The target is the delta subunit of 2-oxoglutarate ferredoxin oxidoreductase, and the starting design is a helical minibinder of 80 residues.

Target sequence: MAVKKYNEGSITIEIDEDKCNADGECVNVCPTNVFEIVDGKSKAIRIADCIECCACVDACPTKAIKHHSC

Starting design: SPQRRIGALGKKLSDKDRANFIKAYREIVKGGIESADKMERIVKKYNLSKDAMEVTAATLLYKHPRMGKHFVEVFDKLNQ

Structure prediction before any mutation:
Amino acid sequence: MAVKKYNEGSITIEIDEDKCNADGECVNVCPTNVFEIVDGKSKAIRIADCIECCACVDACPTKAIKHHSC
Amino acid sequence: SPQRRIGALGKKLSDKDRANFIKAYREIVKGGIESADKMERIVKKYNLSKDAMEVTAATLLYKHPRMGKHFVEVFDKLNQ
Repeated sequence: MAVKKYNEGSITIEIDEDKCNADGECVNVCPTNVFEIVDGKSKAIRIADCIECCACVDACPTKAIKHHSC
Repeated sequence: SPQRRIGALGKKLSDKDRANFIKAYREIVKGGIESADKMERIVKKYNLSKDAMEVTAATLLYKHPRMGKHFVEVFDKLNQ
């Protein structure tokens, strides 16, 4: 399973890089800029800025993101 | 616009506006604030720009609709 796990405080975000595409949907929707596309994969590089709005989960067309607060 | 709420969340803010948005949003949500008067004080406390208020409104309407309804009143008062 090619799932990358990101943790900050009580926030946990998992990204399945096998399901991820480079469309940038989660990057474009995130109001706090948590995600960045690196080598064609979404990375939660600024997870500390996450406000738990869940838009990234809802916007991802391949459902590659699991957010434990959502 | 209400039809584009998820798209409005993705509005790009300057680094300063984004930092102020994060602070204001967290204070409203963690404080359980459902008062337009208290929200207006928070808007002024963090010096939210019109763009930051738009993102705040869109995010609250999306995730915390009762708070969002009150925040829209603040937005309308201060920007119309």

All structures and binding effects here come from computation, not measurement.

The binder sits mainly on two target loops. From helix 1, I6 rests on target V29 and L9 on target P31. From helix 2, R18, F21, I22 and Y25 cover target P31 to N33, D49 and I51, while R26 hydrogen-bonds to the target backbone at A48 and C50. Helix 4 brings Y62 against target A55 and D58, and K63 against target C53.

## Mutant 1: I6L

Binder I6 leans on target V29. Computed for I6L: essentially unaltered binding, so the starting design remains the incumbent, the best design so far. Leucine keeps that contact and also reaches target A59. The two similarly sized hydrophobic side chains seem interchangeable in this setting.

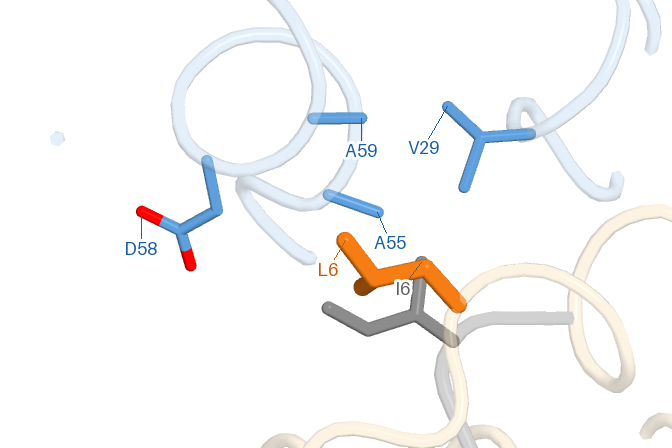
I6L beside target V29, A55, D58 and A59, with the old side chain gray, the new one orange and target residues blue. Dashes in these pictures mark polar contacts in a single prediction; a bond that most other predictions lack is treated as absent in the text.

## Mutant 2: L9W, R18Q, I22Y

Binder L9 touches target P31, R18 lies along target T32 and N33, and I22 meets target T32 and D49. With these substitutions, the binder likely ranks far below the incumbent. No reliable pose emerges. Two large rings may crowd the target loop, but their effect cannot be separated from the loss of arginine.

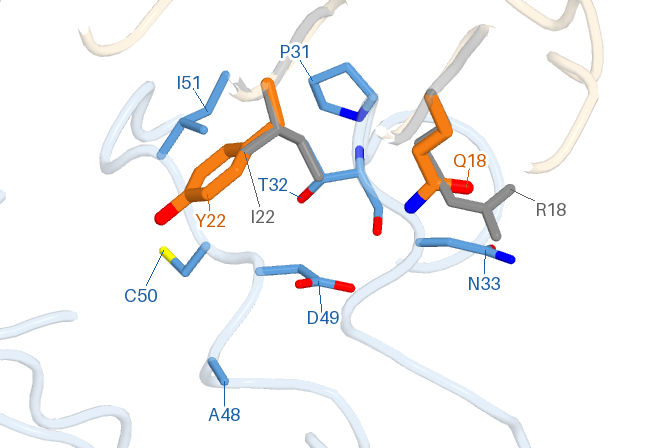
I22Y and R18Q laid onto the earlier pose, near target T32, N33 and D49.

## Mutant 3: G10N, K12H, K63I

Binder G10 only grazes target N28 and V29, K12 has no lasting contact, and K63 rests on target C53. Benchmarked against the incumbent, this mutant ranks higher for predicted binding, and all three substitutions carry forward.

N10 hydrogen-bonds to target N33 and the backbone of C30, and lies against P31. H12 makes no stable contact, I63 stays on target C53, and binder Q3 gains target V29, A55 and D58. A small amide satisfying polar groups on the loop is the likeliest benefit, though it is not tested alone.

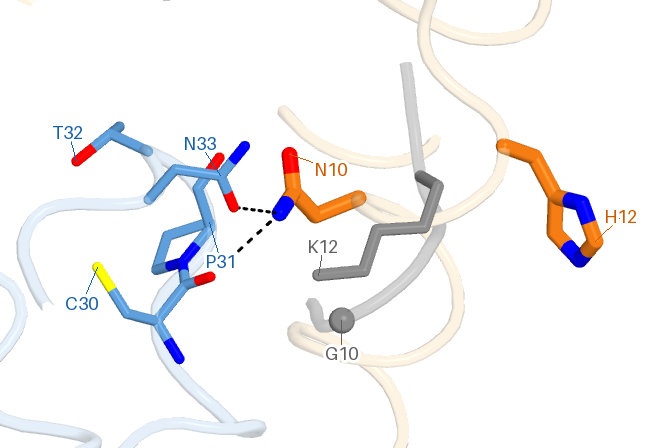
G10N and K12H with target C30 to N33, the old binder laid onto the new pose.

## Mutant 4: Q3A, R5K

Binder Q3 spans target V29, A55, D58 and A59, whereas R5 has no regular partner. The thing to know about this pair is that it greatly weakens the modelled interaction. A3 reaches only target V29, and binder T59 leaves target C53. Alanine is probably too short to cover the patch, although R5K may contribute.

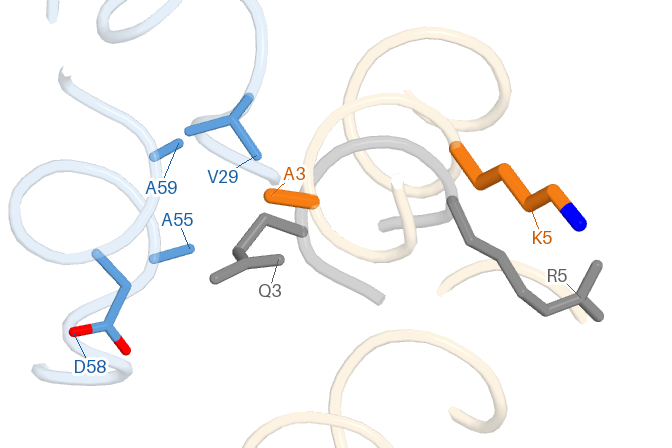
Q3A and R5K with target V29, A55, D58 and A59.

## Mutant 5: Q3N, K11N, Y25F

Binder Q3 covers that same patch, K11 brushes target N28, and Y25 sits on target I51. The mutant shows far poorer predicted binding. Its placement is too uncertain to read contacts from. Shortening residue 3 again is one possible cause among the three changes.

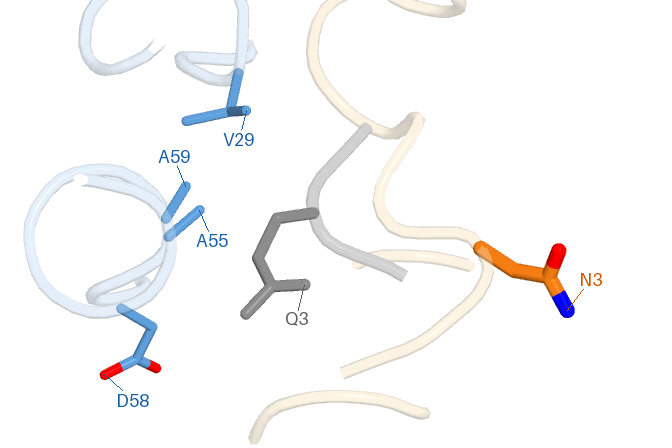
Q3N laid onto the earlier pose, near target V29, A55, D58 and A59.

## Mutant 6: F21L

The ring of binder F21 bridges both target loops, touching P31, T32 and I51. In the model, F21L looks like a much worse binder than the incumbent. Leucine retains only a glancing contact with target T32. This lone substitution suggests that the broad aromatic face fills a space that leucine cannot.

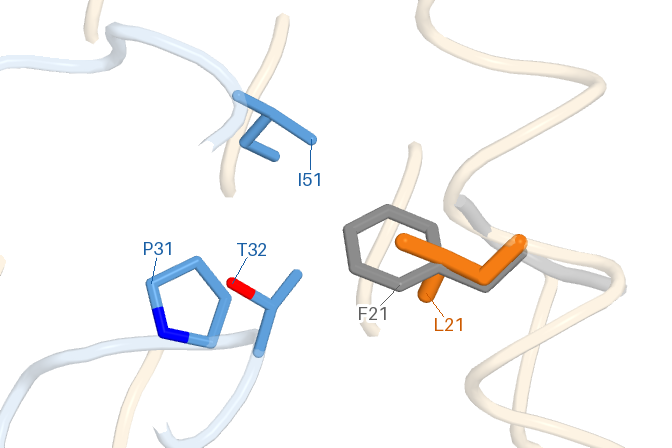
F21L among target P31, T32 and I51.

## Mutant 7: I63K

Binder I63, which rests on target C53, returns to the original lysine. Computed for I63K: tighter binding, making this the new incumbent.

Lysine also touches target C53, and binder T59 loses its contact there, so the contacts do not explain the gain. A positive charge may suit the acidic neighborhood of target E52. The result also implies that mutant 3 advanced despite K63I, through the retained G10N and K12H pair.

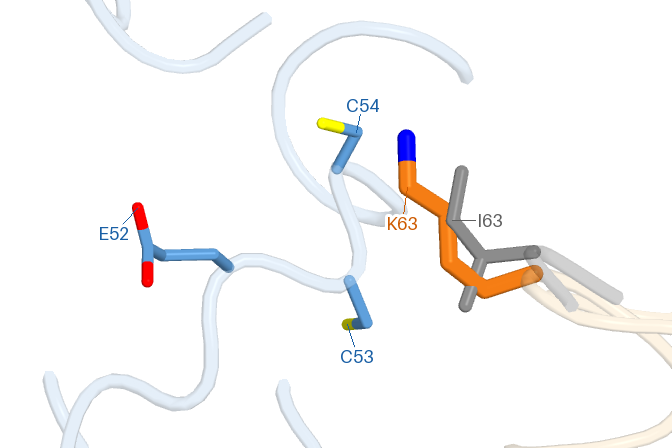
I63K beside target E52, C53 and C54.

## Mutant 8: I6L, K63R

In the incumbent, binder I6 lies on target P31 and K63 on target C53. With I6L and K63R, the binder likely ranks above the incumbent, and both substitutions are kept.

L6 stays on target P31. R63 extends across target C53 and C54 and hydrogen-bonds to the backbone of E52, while binder G7 gains a backbone-to-backbone hydrogen bond with target V29. Arginine's reach and extra donors are a plausible cause. I6L was neutral earlier, but could matter now that N10 is present.

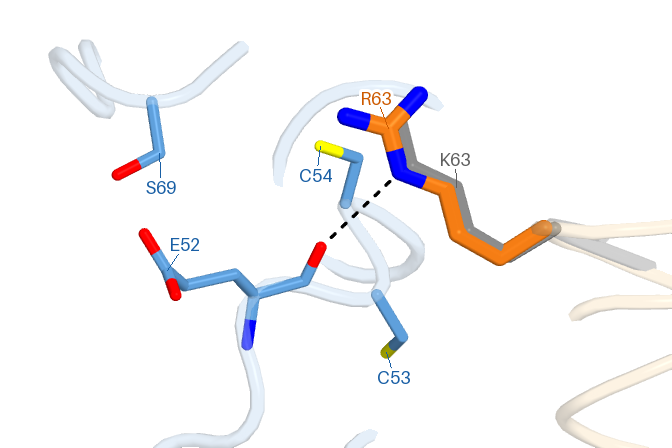
K63R with target E52, C53, C54 and S69.

## Mutant 9: R18K, R26E, R63S

Three binder arginines change: R18 on target T32 and N33, R26 on the target backbone at A48 and C50, and R63 on target E52 to C54. Against the incumbent, the mutant ranks far lower for computed binding.

K18 bonds to the backbone of target T32 and forms a salt bridge with D49, but approaches the like charge of target R46. E26 merely touches target I51, S63 hardly reaches target C53, and binder N10 loses its bond to target C30. The missing backbone bonds probably outweigh the new ones.

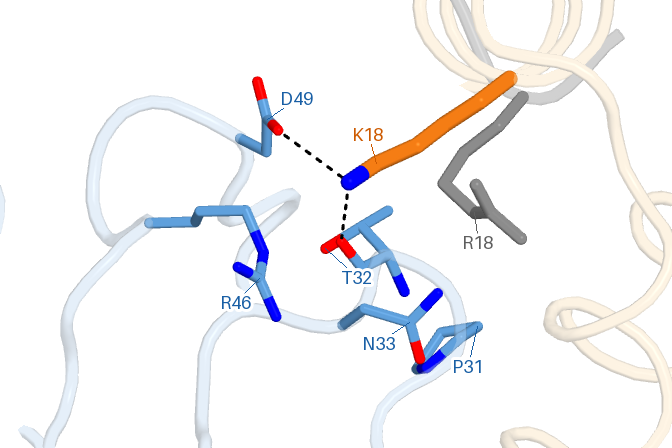
R18K near target T32, N33, R46 and D49.

## Mutant 10: R26K, T59R

Binder R26 bonds to target A48 and C50, while T59 skims target P31, I51 and C53. The key point is that this pair is expected to weaken the interaction severely. No dependable pose is found. Arginine at 59 may be too large and charged for that mostly nonpolar spot, and lysine may replace R26 poorly.

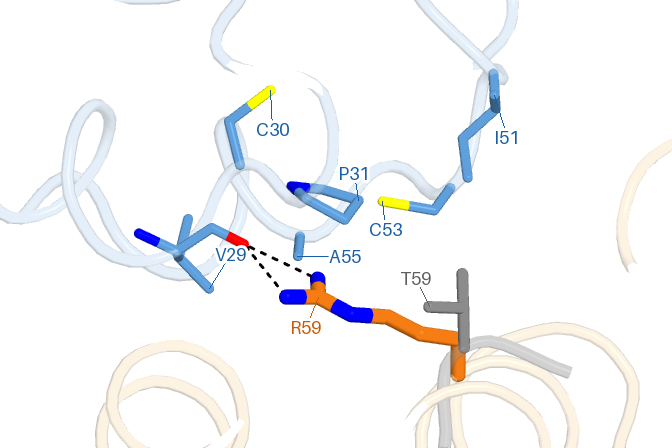
T59R near target P31, I51 and C53.

## Mutant 11: Q3L, R26K

Binder Q3 covers target V29, A55, D58 and A59, and R26 holds the target backbone at A48 and C50. This mutant shows poorer predicted binding.

L3 keeps glutamine's partners. K26 bonds to target A48 and touches I51, but misses C50. Binder L6 also leaves target P31, and Y62 no longer packs against target D58. Lysine's single amino group probably bridges the backbone less well than arginine's forked tip, though Q3L may share the cost.

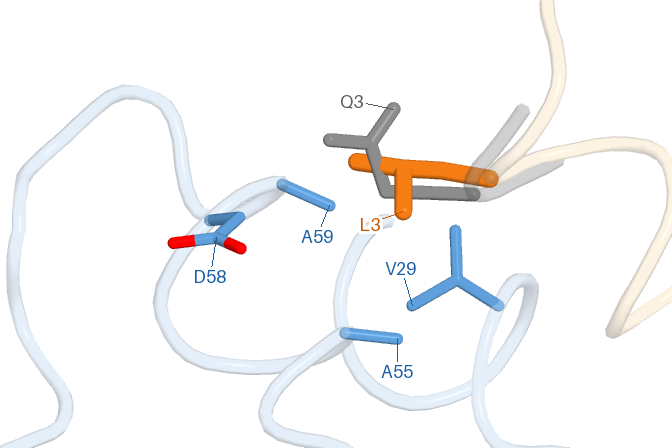
Q3L against target V29, A55, D58 and A59.

## Mutant 12: L6I, F21W, R26F

Binder L6 touches target P31, F21 spans target P31, T32 and I51, and R26 bonds to target A48 and C50. As modelled, this looks like a far worse binder than the incumbent.

The binder docks differently, with I6 on target T32, W21 on target P31, and F26 over target V29, A55, D58 and A59. Removing the donors at 26 while enlarging the ring at 21 may undo the original fit.

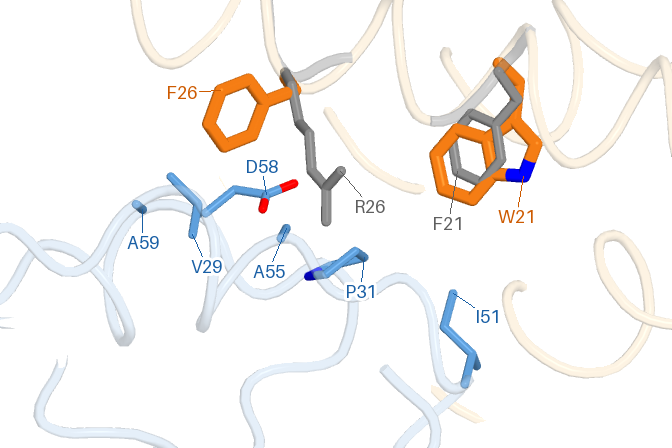
R26F and F21W with target V29, P31, I51 and D58, the old binder laid onto the new pose.

## Mutant 13: Y25E, Y62F

Binder Y25 rests on target I51, while Y62 lies against target A55 and D58 and hydrogen-bonds to the latter. Computed for this pair: weaker binding.

E25 still touches target I51. F62 contacts target C53, A55 and D58 but has no hydroxyl to bond with. Either that loss or a carboxylate beside a hydrophobic residue on an acidic surface could be responsible.

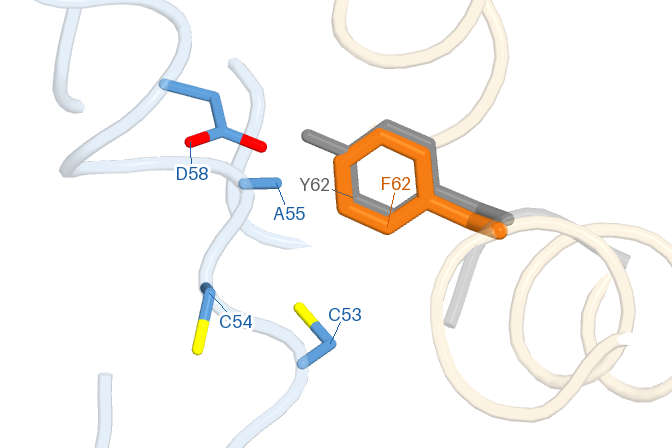
Y62F beside target C53, C54, A55 and D58.

## Mutant 14: Q3Y, I22R, Y25F

Binder Q3 spans target V29, A55, D58 and A59, I22 meets target T32, D49 and I51, and Y25 shares that I51. With these substitutions, the binder likely falls far below the incumbent.

Y3 misses target A59, R22 trades target I51 for a salt bridge with D49, and F25 keeps its partner. Helix 1 contacts rearrange: L6 moves from target P31 to V29, G7 loses its backbone bond, and N10 exchanges target N33 for the backbone of N28 and V29. A bulky ring at 3 may displace the helix, but I22R is also suspect.

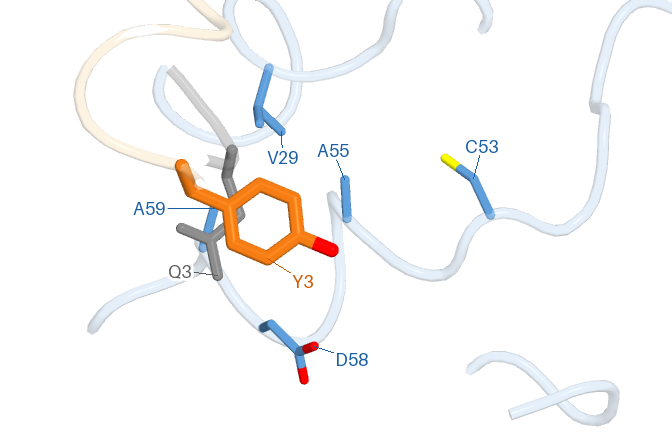
Q3Y near target V29, A55, D58 and A59.

## Mutant 15: L6I, N10W, R18F

Binder L6, N10 and R18 together grip the target loop from C30 to N33. Benchmarked against the incumbent, the mutant ranks far lower for predicted binding, and no trustworthy pose results. Large aromatics at 10 and 18 plausibly crowd the loop while sacrificing asparagine's hydrogen bonds.

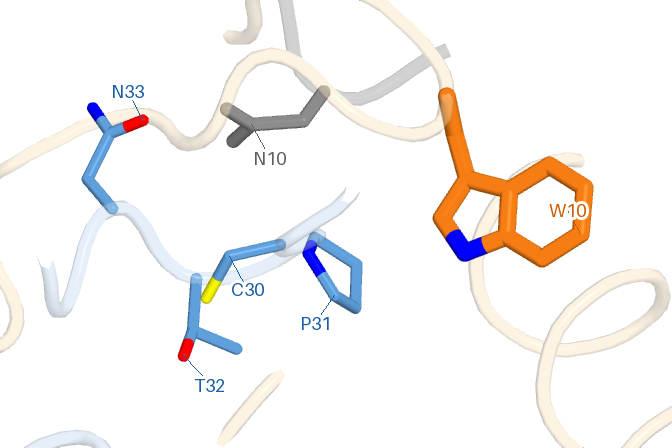
N10W laid onto the earlier pose, beside target C30 to N33.

## Mutant 16: R18Q

Binder R18 stretches along target T32 and N33. The thing to know about R18Q is that it sharply weakens the computed interaction.

Glutamine still touches target T32 and adds hydrogen bonds to its backbone and to N33, so the contacts alone do not account for the drop. Arginine's length, or its charge near target D49, may matter more. This substitution could also explain much of mutant 2.

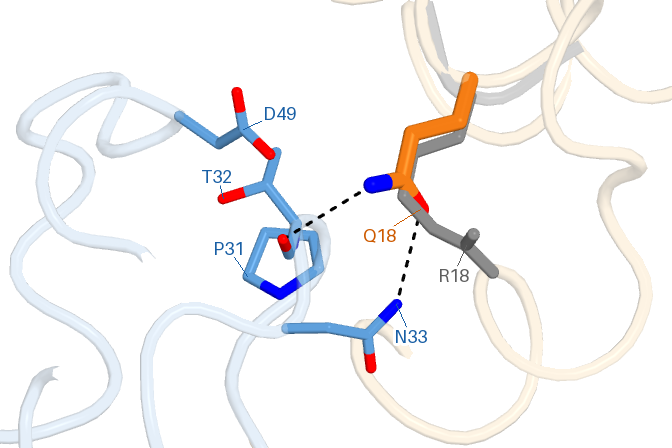
R18Q with target P31, T32, N33 and D49.

## Mutant 17: G7T

Binder G7 makes a backbone-to-backbone hydrogen bond with target V29. The G7T mutant shows much poorer modelled binding.

T7 touches target N28 instead. Binder Q3 loses target A55, R4 its salt bridge with target E25, and L6 its contact with target P31, although R18 gains a bond to that proline's backbone. The branched side chain probably wedges helix 1 away from the target.

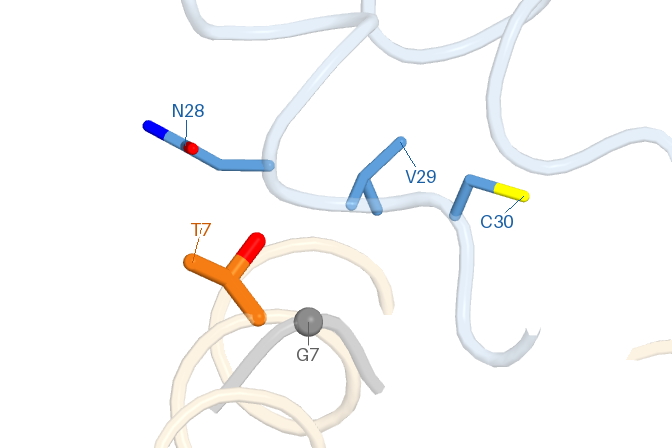
G7T beside target N28, V29 and C30.

## Mutant 18: Q3P, Y25F

Binder Q3 lies across target V29, A55, D58 and A59, and Y25 on target I51. By prediction, this mutant looks neither better nor worse than the incumbent, which stays.

P3 keeps target V29 and A59, and F25 keeps target I51. Proline is often tolerated in a helix's first turn, and it reaches target A59 where alanine did not. Unless the two changes offset each other, the hydroxyl of binder Y25 appears dispensable.

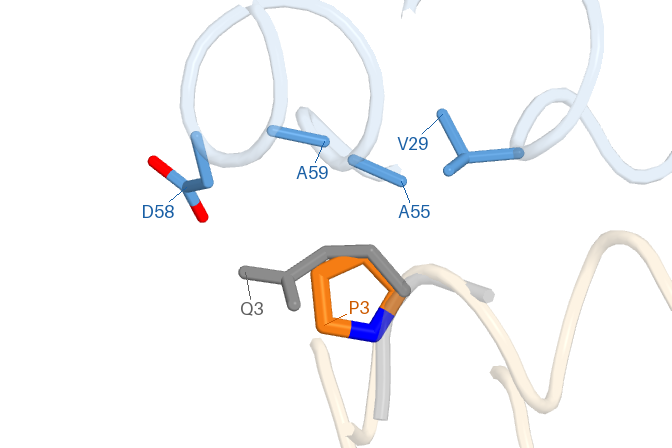
Q3P with target V29, A55, D58 and A59.

## Mutant 19: G7D, F21Y, R26E

Binder G7 bonds to target V29, F21 sits among target P31, T32 and I51, and R26 bonds to target A48 and C50. Computed for this trio: far weaker binding, with no settled pose. Two new carboxylates facing an acidic target, a side chain at 7 and a hydroxyl in a snug site could each contribute.

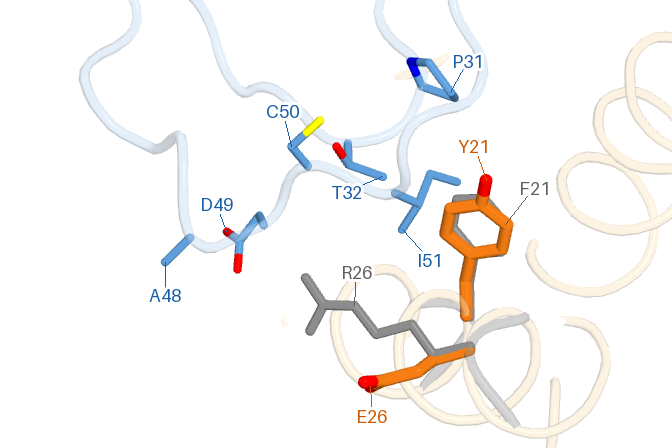
F21Y and R26E laid onto the earlier pose, near target P31, T32 and A48 to I51.

## The best design and what the target wants

Mutant 8 is the best design overall. It carries I6L, G10N, K12H and K63R, has a confidently modelled interface, and is predicted to bind far better than the start.

Final design: SPQRRLGALNKHLSDKDRANFIKAYREIVKGGIESADKMERIVKKYNLSKDAMEVTAATLLYRHPRMGKHFVEVFDKLNQ

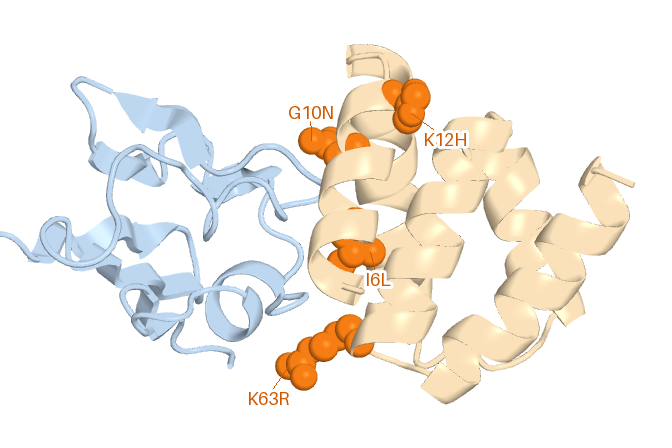
The final complex, with the target pale blue, the binder pale orange and side chains that differ from the start as orange spheres.

The predictions favor a binder that hydrogen-bonds to the target's exposed loop backbone around a hydrophobic center. On helix 1, that means glycine at 7 for a close approach to target V29, and asparagine at 10 for target C30 and N33. They are supported by an aliphatic residue at 6, R4 opposite target E25, and glutamine or perhaps proline at 3 to reach target V29 and A59.

On helix 2, the clearest preferences are phenylalanine at 21, between target P31, T32 and I51, and arginine at 18. Evidence from combined substitutions also favors I22, an aromatic ring at 25, and arginine at 26 for the target backbone at A48 and C50. On helix 4, the models prefer tyrosine at 62 for target D58 and a long positive side chain at 63, probably arginine, for target E52 to C54.

The predictions argue against adding bulk at 7, shrinking 21 or replacing R18. Less directly, they disfavor alanine at 3, acidic residues on the binding face and large new aromatics against the loops. New hydrogen bonds or salt bridges are not expected to help when they cost these established contacts.